# A minibinder for a YlmC/YmxH family sporulation protein

The target is a YlmC/YmxH family sporulation protein from Eubacteriales, or possibly one domain of it.

Target sequence: MNTTFCELRDKEVISVRDGRRLGFISDLEIDLCSGRINCIILPPSGSCFSLFSKKGNIVIPWSAIEKIGDDIILVKYCDLPEIKEKKH

Starting binder sequence: SPGSMAKVEGVLEYDAKDKNGNVVEKEKPISFEIPEGALKPEIVLERLIAAAKEEAPEASKERIMEFILVVFADAGFTSKDVSEAAKEARKLLQ

Predicted structure:
Amino acid sequence: MNTTFCELRDKEVISVRDGRRLGFISDLEIDLCSGRINCIILPPSGSCFSLFSKKGNIVIPWSAIEKIGDDIILVKYCDLPEIKEKKH
Amino acid sequence: SPGSMAKVEGVLEYDAKDKNGNVVEKEKPISFEIPEGALKPEIVLERLIAAAKEEAPEASKERIMEFILVVFADAGFTSKDVSEAAKEARKLLQ
Repeated sequence: MNTTFCELRDKEVISVRDGRRLGFISDLEIDLCSGRINCIILPPSGSCFSLFSKKGNIVIPWSAIEKIGDDIILVKYCDLPEIKEKKH
Repeated sequence: SPGSMAKVEGVLEYDAKDKNGNVVEKEKPISFEIPEGALKPEIVLERLIAAAKEEAPEASKERIMEFILVVFADAGFTSKDVSEAAKEARKLLQ
């Protein structure tokens, strides 16, 4: 089963853990030795990119992809809502 | 649609205990039919949660959430519908 980068870019990435909309793929990290995709890369969440902010990209390992559908990509992603024992 | 039925289906994977108390991973195929005019996110969500609780009562809410979202993706619901279904499912799963 094959796809193209344009097809992947057109799908919205959603966290399978909470349904959070993570955005769209902007880049890929590719292993030059094997040609395999290591990670998909999304711009940081938020509409604005600022000189006063050093937000990093969202990097999701290829292995964290649960399902690639027609319009969406489901990923196992957690950007720390409960990781640091922050419960209320 | 003039009364056509749609089939909604998926496989719920979850951890359970066997008769000896050991944790094992189980799969439960879940399917049901729904009139195409009722093939709406909120109705499908309610049916999936009810089926999951009936057929796999040991399944964690995290596993049920993953199951729901994969079923929605397979059924071709939009990313907006999937995101909204996840929010509602979190409320319904307690």

Every structure here is computed, and every binding outcome is inferred from those models rather than measured.

## Helix 2 and the target's Val16

Round 1 places E66L in the starting design, and the replacement seems favorable to predicted binding. The binder's Glu66, in helix 2, lies against Val16 in a target loop. Leucine keeps that contact and also reaches the target's own Glu66. A hydrocarbon side chain probably suits valine better than a carboxylate does, and it removes a negative charge near an acidic target residue. Elsewhere, the binder's Val70 meets the target's Lys67, and its Arg90 meets the target's Asp18. The variant becomes the working design.

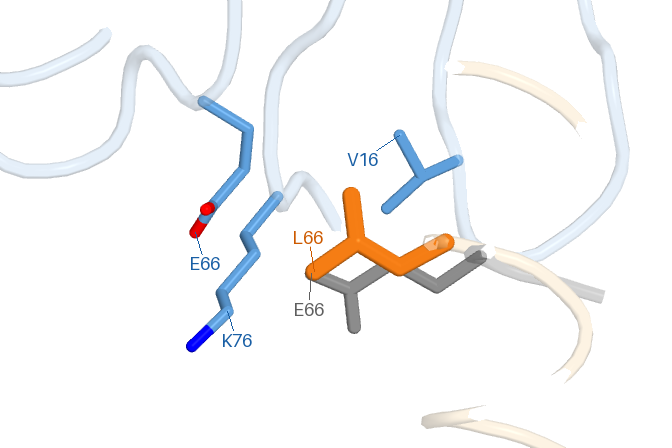
E66L beside the target's Val16, Glu66 and Lys76, with the old side chain in gray, the new one in orange and target residues in blue. The close-ups each come from a single predicted structure, whose polar contacts are dashed; a bond that most other predictions lack is treated as absent in the text.

In round 2, the L69S variant is predicted to be a better binder than the working design. Leu69, in helix 2, rests on the target's Val16 and Leu74, and the smaller serine still touches both. The surrounding contacts shift: the binder's Ser79 and Ser83 meet the target's Ile14, and Lys80 meets the target's Arg21, while the binder's Ala73 and Val82 leave the target's Ile72 and Ile14, respectively. Leucine may be too bulky here for the helices to settle comfortably. L69S is carried forward.

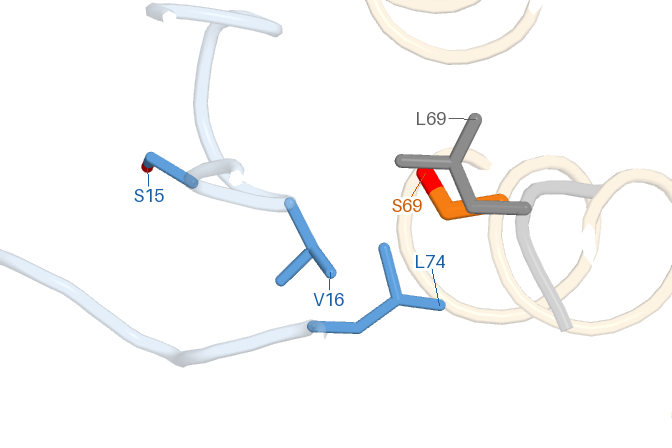
L69S with the target's Ser15, Val16 and Leu74.

## Along helices 2 and 3

Under K80Y, in round 3, the predicted affinity does not move appreciably. The binder's Lys80, in helix 3, lies alongside the target's Arg21, and tyrosine takes over the same contact. An aromatic ring can be a good partner for arginine, but it offers no evident advantage here. Lys80 stays.

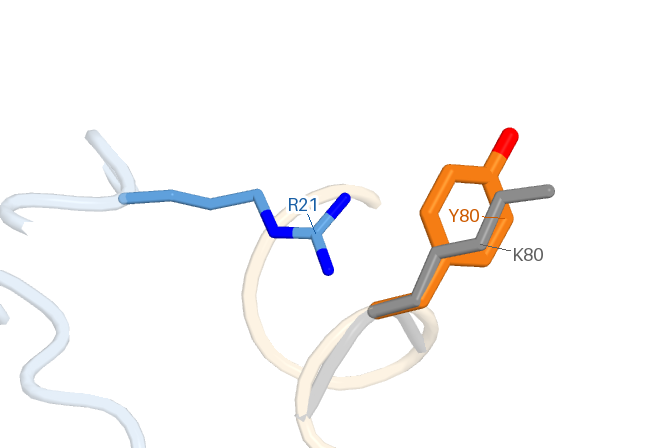
K80Y next to the target's Arg21.

The computed verdict on A73V/R90K, in round 4, is improved binding. In helix 2, Ala73 touches only the target's Lys67, whereas valine also reaches Ile72 and Leu74, plausibly filling space over these nonpolar strand residues. In helix 3, Lys90 keeps the positive charge of Arg90 and its contact with the target's Asp18.

Elsewhere, the binder's Ser79 gains a hydrogen bond to the target's Arg21, and Lys80 draws back from that arginine. Val82 returns to the target's Ile14 as Ser79 and Ser83 leave it. This round alone cannot divide the credit between the two replacements, and both enter the working design.

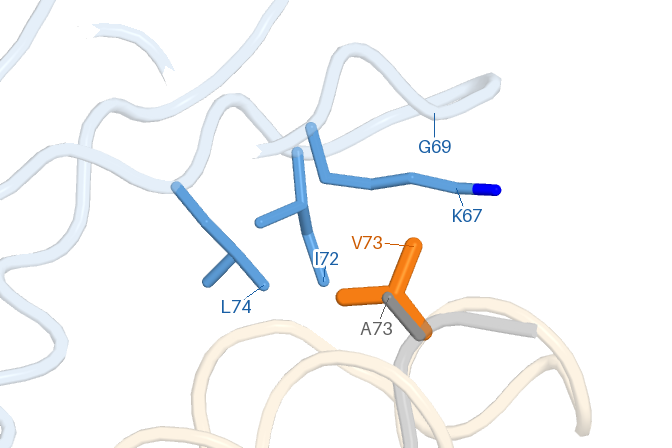
A73V among the target's Lys67, Gly69, Ile72 and Leu74.

In round 5, R63K appears inconsequential for predicted binding. Position 63 lies in helix 2, and neither arginine nor lysine makes a lasting contact with the target. The exchange conserves the charge at a site outside the interface, and Arg63 is retained.

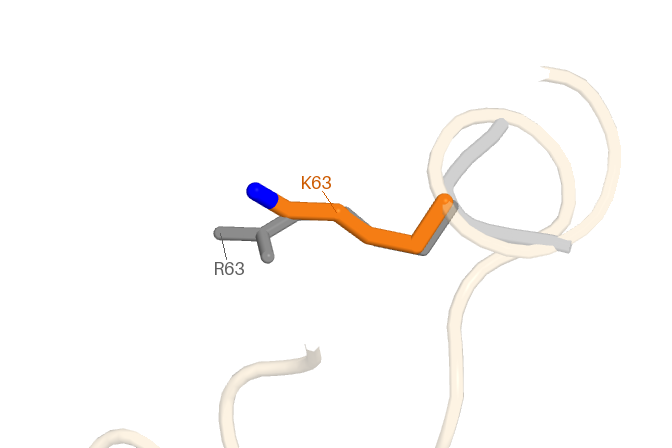
R63K, with no target residue near enough to be drawn.

Round 6 tests K80D, and the variant is modelled as about as good a binder as the working design. Lys80 only grazes the target's Arg21, while aspartate forms a salt bridge with it, and the binder's Ser69 picks up the target's Val16. However, the binder's Ser79 loses its packing against Glu12 and its hydrogen bond to Arg21, and Lys87 leaves the target's Gly19. The gains and losses may cancel, or position 80 may simply matter little, as the tyrosine result also suggests. The replacement is not kept.

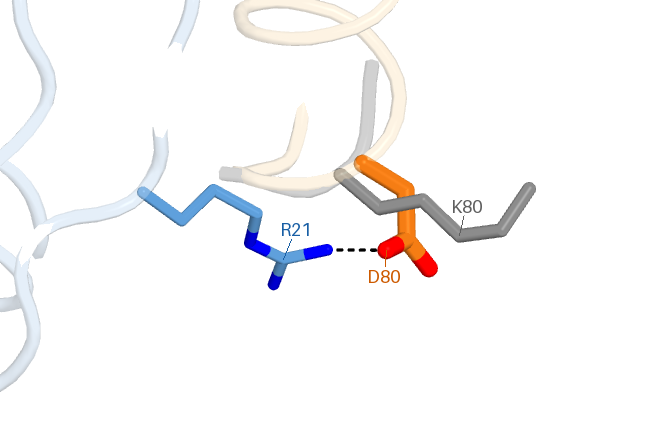
K80D next to the target's Arg21.

Under S69D, in round 7, the expected affinity moves sharply downward. The binder's Ser69 now rests on the target's Leu74. Aspartate touches both Leu74 and Val16, and the hydrogen bond from the binder's Ser79 to Arg21 disappears. The likely cost is a carboxylate partly shielded from water by nonpolar neighbors, with no positive partner to compensate. Ser69 stays.

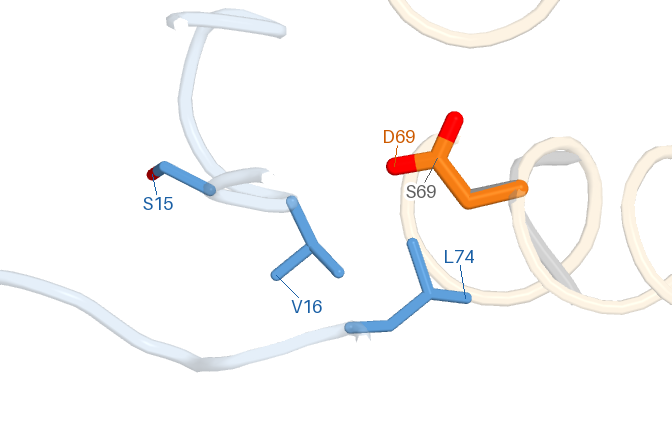
S69D with the target's Ser15, Val16 and Leu74.

For K90R, in round 8, the predicted verdict is essentially unchanged binding. Arginine meets the target's Asp18 just as lysine does. Because this reverses half of round 4 at no clear cost, it points to A73V as the source of that round's gain. The working design keeps Lys90.

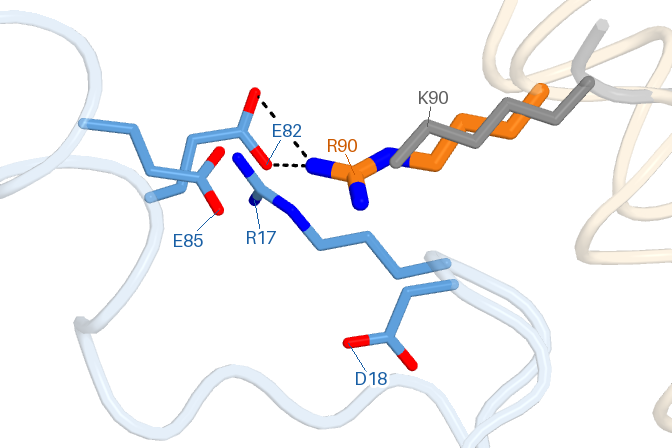
K90R with the target's Arg17, Asp18, Glu82 and Glu85.

## Helix 3 and the loop before it

In round 9, S83D seems strongly unfavorable to predicted binding. Ser83, in helix 3, hydrogen-bonds to the backbone of the target's Gly19 and lies against Arg21. With aspartate, the binder cannot be placed reliably on the target, so its new contacts are unknown. Aspartate is larger than serine and normally cannot donate a side-chain hydrogen bond, which may make it a poor fit against the backbone despite the nearby arginine. Ser83 is retained.

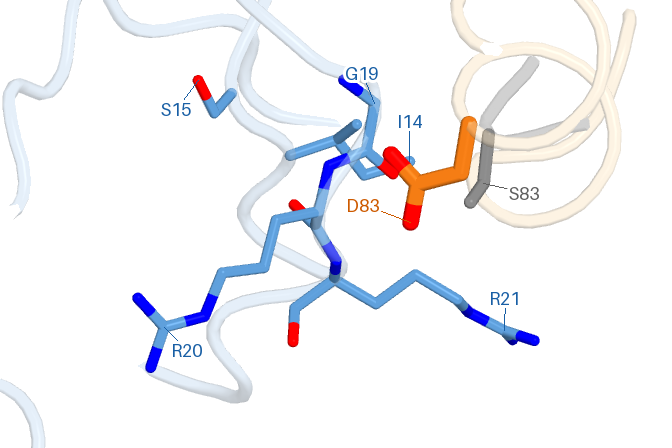
S83D, laid onto the earlier design's pose, with the target's Ile14, Gly19, Arg20 and Arg21.

The F77L/K87R variant of round 10 is predicted to be a worse binder than the working design. Phe77, in the loop between helices 2 and 3, only skims the target's Ile72, as does leucine. In helix 3, Lys87 lies against the target's Gly19, while arginine makes just glancing contact with Asp18, Gly19 and Arg20. The looser fit could be responsible, or the phenyl ring might support the binder's own fold. The effects cannot be separated, and neither replacement is kept.

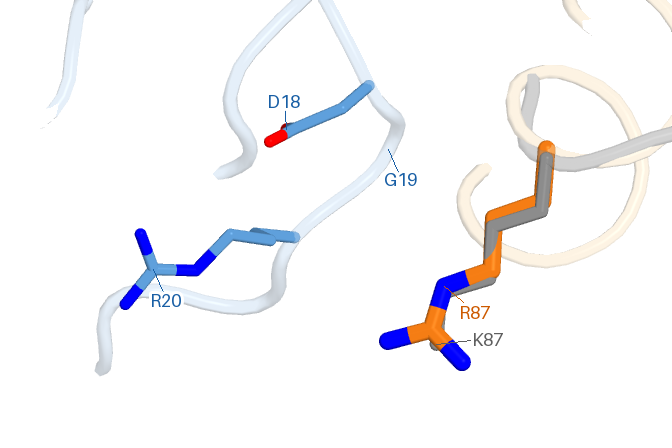
K87R beside the target's Asp18, Gly19 and Arg20.

Under T78V/A86P, in round 11, the computed affinity falls steeply. At loop position 78, threonine and valine both hardly reach the target's Ile72. In helix 3, Ala86 brushes the target's Asp18 and Gly19, and proline sits more firmly against them. Yet the binder's Ser79 loses its packing with Glu12 and its bond to Arg21, and Lys87 leaves Gly19.

Round 6 tolerates those same losses, so they do not explain the drop by themselves. Proline lacks the backbone NH that a helix needs and may distort helix 3, although losing the threonine hydroxyl could also matter. Both replacements are dropped.

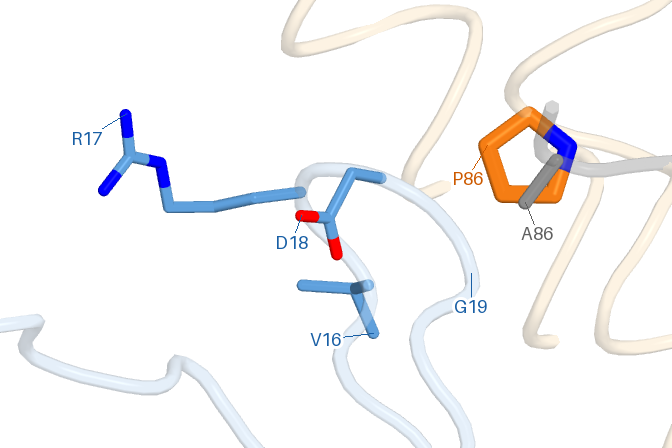
A86P with the target's Val16, Arg17, Asp18 and Gly19.

## The target's strands and the loop around Asp18

The modelled verdict on S69V/K87N, in round 12, is reduced binding. Valine at binder position 69 adds the target's Val16 to serine's contact with Leu74. Asparagine at 87 gives up lysine's contact with the target's Gly19 and only grazes Asp18. Losing the hydroxyl at 69, the long cationic side chain at 87, or both could account for the result. The working design is unchanged.

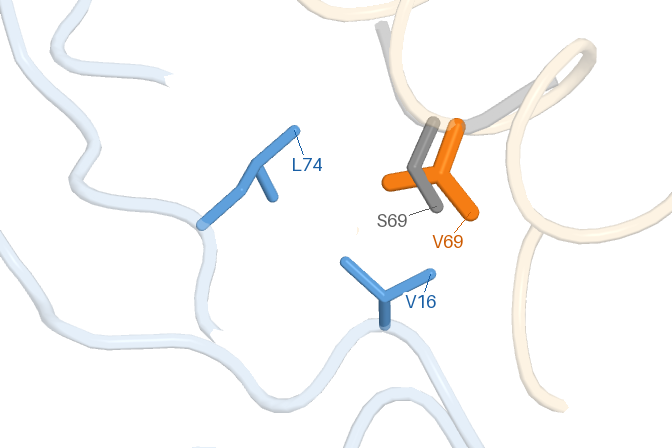
S69V with the target's Val16 and Leu74.

In round 13, V73W/F77N appears highly unfavorable to predicted binding. The binder's Val73 fits against the target's Lys67, Ile72 and Leu74, while Phe77 is marginal to the interface. The variant yields no trustworthy model of the complex. Tryptophan may overfill the space that suits valine, and a polar residue at 77 may unsettle the loop, but neither is tested alone. Both are discarded.

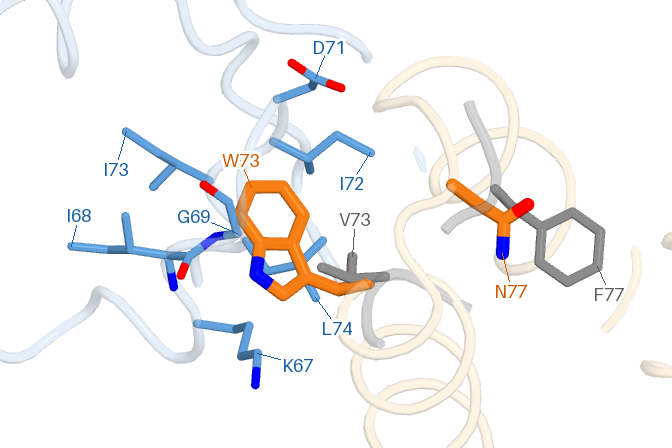
V73W/F77N, laid onto the earlier design's pose, with the target's Lys67, Gly69, Ile72 and Leu74.

Round 14 introduces K90N, and the variant is expected to bind about as well as the working design. Lys90 contacts the target's Asp18, whereas the shorter, neutral asparagine just skims Arg17 and Asp18. The binder's Ser69 also gains contact with the target's Val16. A positive charge at 90 therefore seems dispensable, though Lys90 remains.

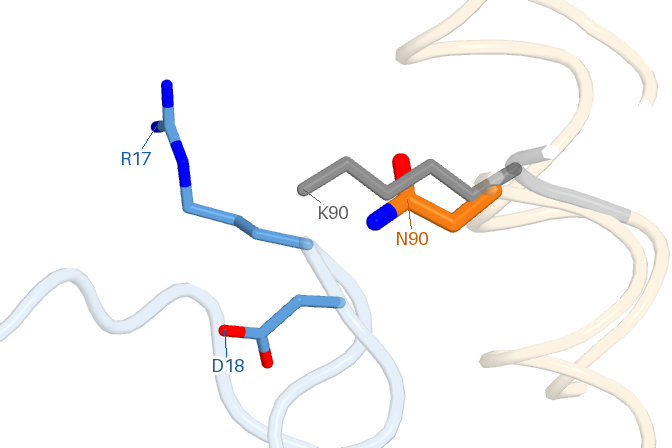
K90N near the target's Arg17 and Asp18.

Under D74Y, in round 15, the predicted affinity moves downward. The binder's Asp74, in helix 2, forms a salt bridge with Lys67 on a target strand. Tyrosine has no charge and scarcely reaches that lysine. With no other replacement involved, the result suggests that this ion pair contributes to binding. Asp74 stays.

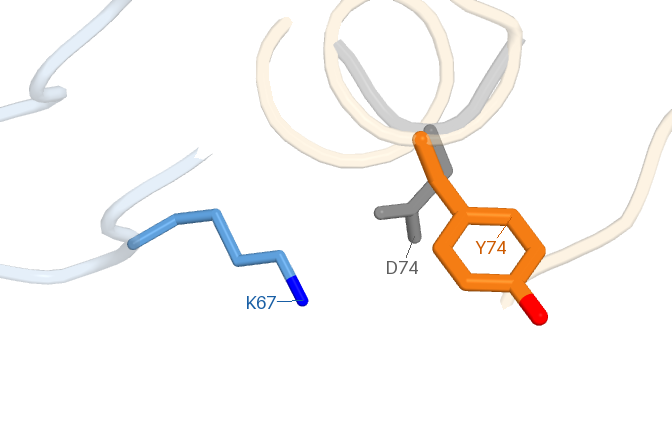
D74Y next to the target's Lys67.

The computed verdict on D74N/F77I, in round 16, is greatly reduced binding. Asparagine at binder position 74 preserves the shape of aspartate, but makes a hydrogen bond to the target's Lys67 in place of the salt bridge. Isoleucine at 77, like phenylalanine, only brushes the target's Ile72, and the binder's Ser79 loses its bond to Arg21. The missing charge fits round 15, but the larger drop could also reflect the change in the loop. Neither replacement is kept.

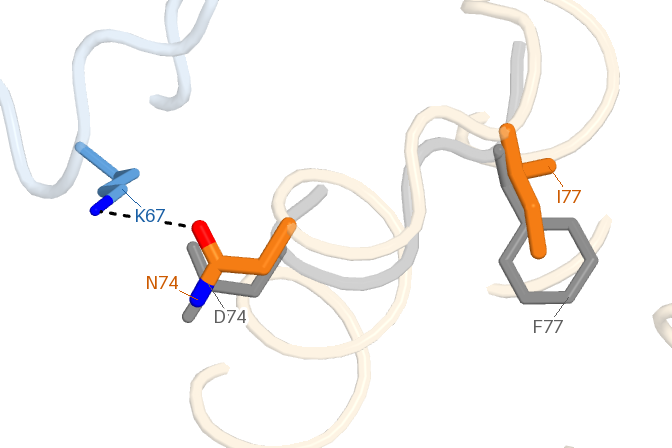
D74N/F77I with the target's Lys67.

In round 17, S69F seems very unfavorable to predicted binding. Where the binder's serine touches the target's Leu74, phenylalanine extends to Val16 and Gly19 as well. Meanwhile, the binder's Ser79 loses its bond to Arg21, and Lys87 leaves Gly19. The ring may wedge the surfaces apart, consistent with the gain on removing leucine in round 2. Ser69 is retained.

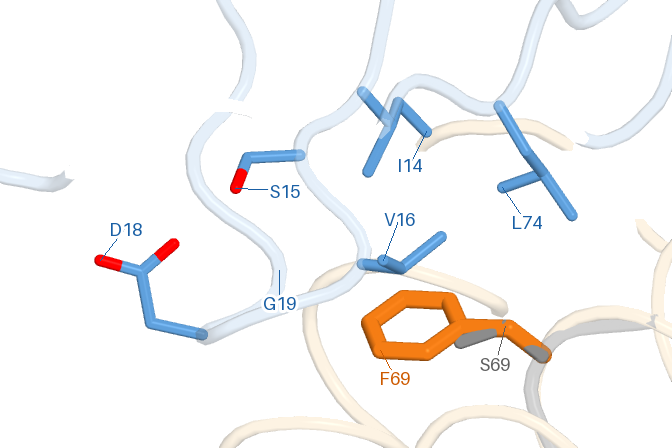
S69F among the target's Ile14, Val16, Gly19 and Leu74.

The D74S/K90Y variant of round 18 is modelled as a worse binder than the working design. Serine at binder position 74 loses the salt bridge and hardly reaches the target's Lys67, while tyrosine at 90 keeps lysine's contact with Asp18. The binder's Ser69 gains the target's Val16, and Ser79 loses its bond to Arg21. Given the tolerance of position 90 in other rounds, D74S is the likelier cause, although it is not isolated. The pair is dropped.

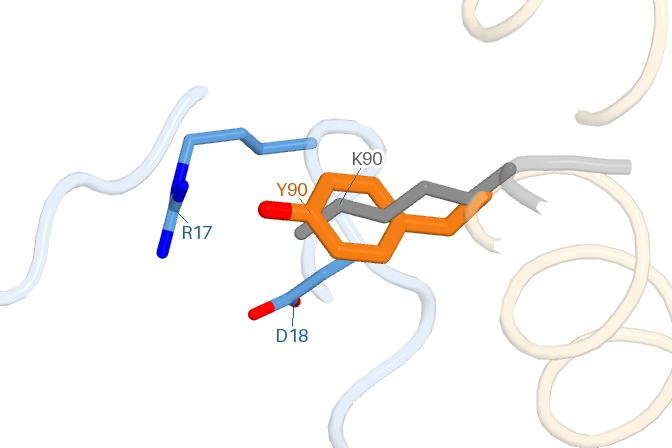
K90Y near the target's Arg17 and Asp18.

Under S69T, in round 19, the predicted affinity stays about level. Threonine retains the binder's contact with the target's Leu74 and adds Val16. It keeps a hydroxyl and is only a methyl group larger than serine, which the site apparently accommodates. Ser69 stays.

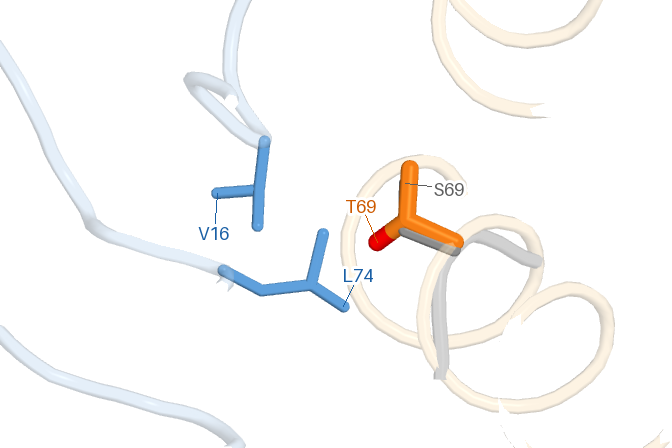
S69T with the target's Val16 and Leu74.

## What this target wants from a binder

The best design overall is the one from round 4, carrying E66L/L69S/A73V/R90K. It is predicted to bind far better than the starting design, and its interface is modelled with confidence.

Final binder sequence: SPGSMAKVEGVLEYDAKDKNGNVVEKEKPISFEIPEGALKPEIVLERLIAAAKEEAPEASKERIMLFISVVFVDAGFTSKDVSEAAKEAKKLLQ

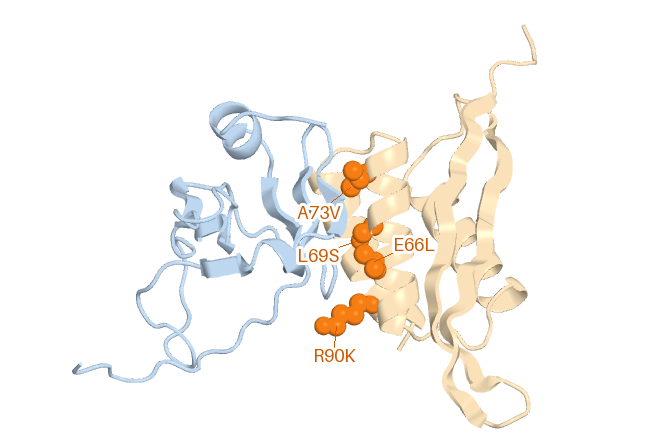
The whole final complex, with the target in pale blue, the binder in pale orange and the side chains that differ from the start as orange spheres.

On helix 2, the predictions favor leucine over glutamate at 66, near the target's Glu66. Position 69, against the target's Leu74, does best with a small, neutral, hydroxyl-bearing residue, serine or threonine. Leucine is poorer there, and phenylalanine and aspartate are much poorer. Position 73 favors a compact hydrophobic side chain, valine, against the target's Lys67, Ile72 and Leu74. Position 74 favors aspartate, which pairs with the target's Lys67, and every variant lacking that charge is predicted to bind less well.

On helix 3, the predictions favor keeping Ser83 against the target's Gly19 backbone and avoiding aspartate there. In the final model, the binder's Ser79 hydrogen-bonds to the target's Glu12 and Arg21, and Val82 covers Ile14 and Ile72, though neither position is varied. Binder positions 63, 80 and 90 tolerate the replacements tried singly.

Evidence from paired replacements is less certain, but it favors retaining the binder's Phe77, Thr78 and Lys87, and avoiding tryptophan at 73 and proline at 86. Overall, the predictions favor closely fitting side chains and a well-placed salt bridge over added bulk, even when a larger residue touches more of the target.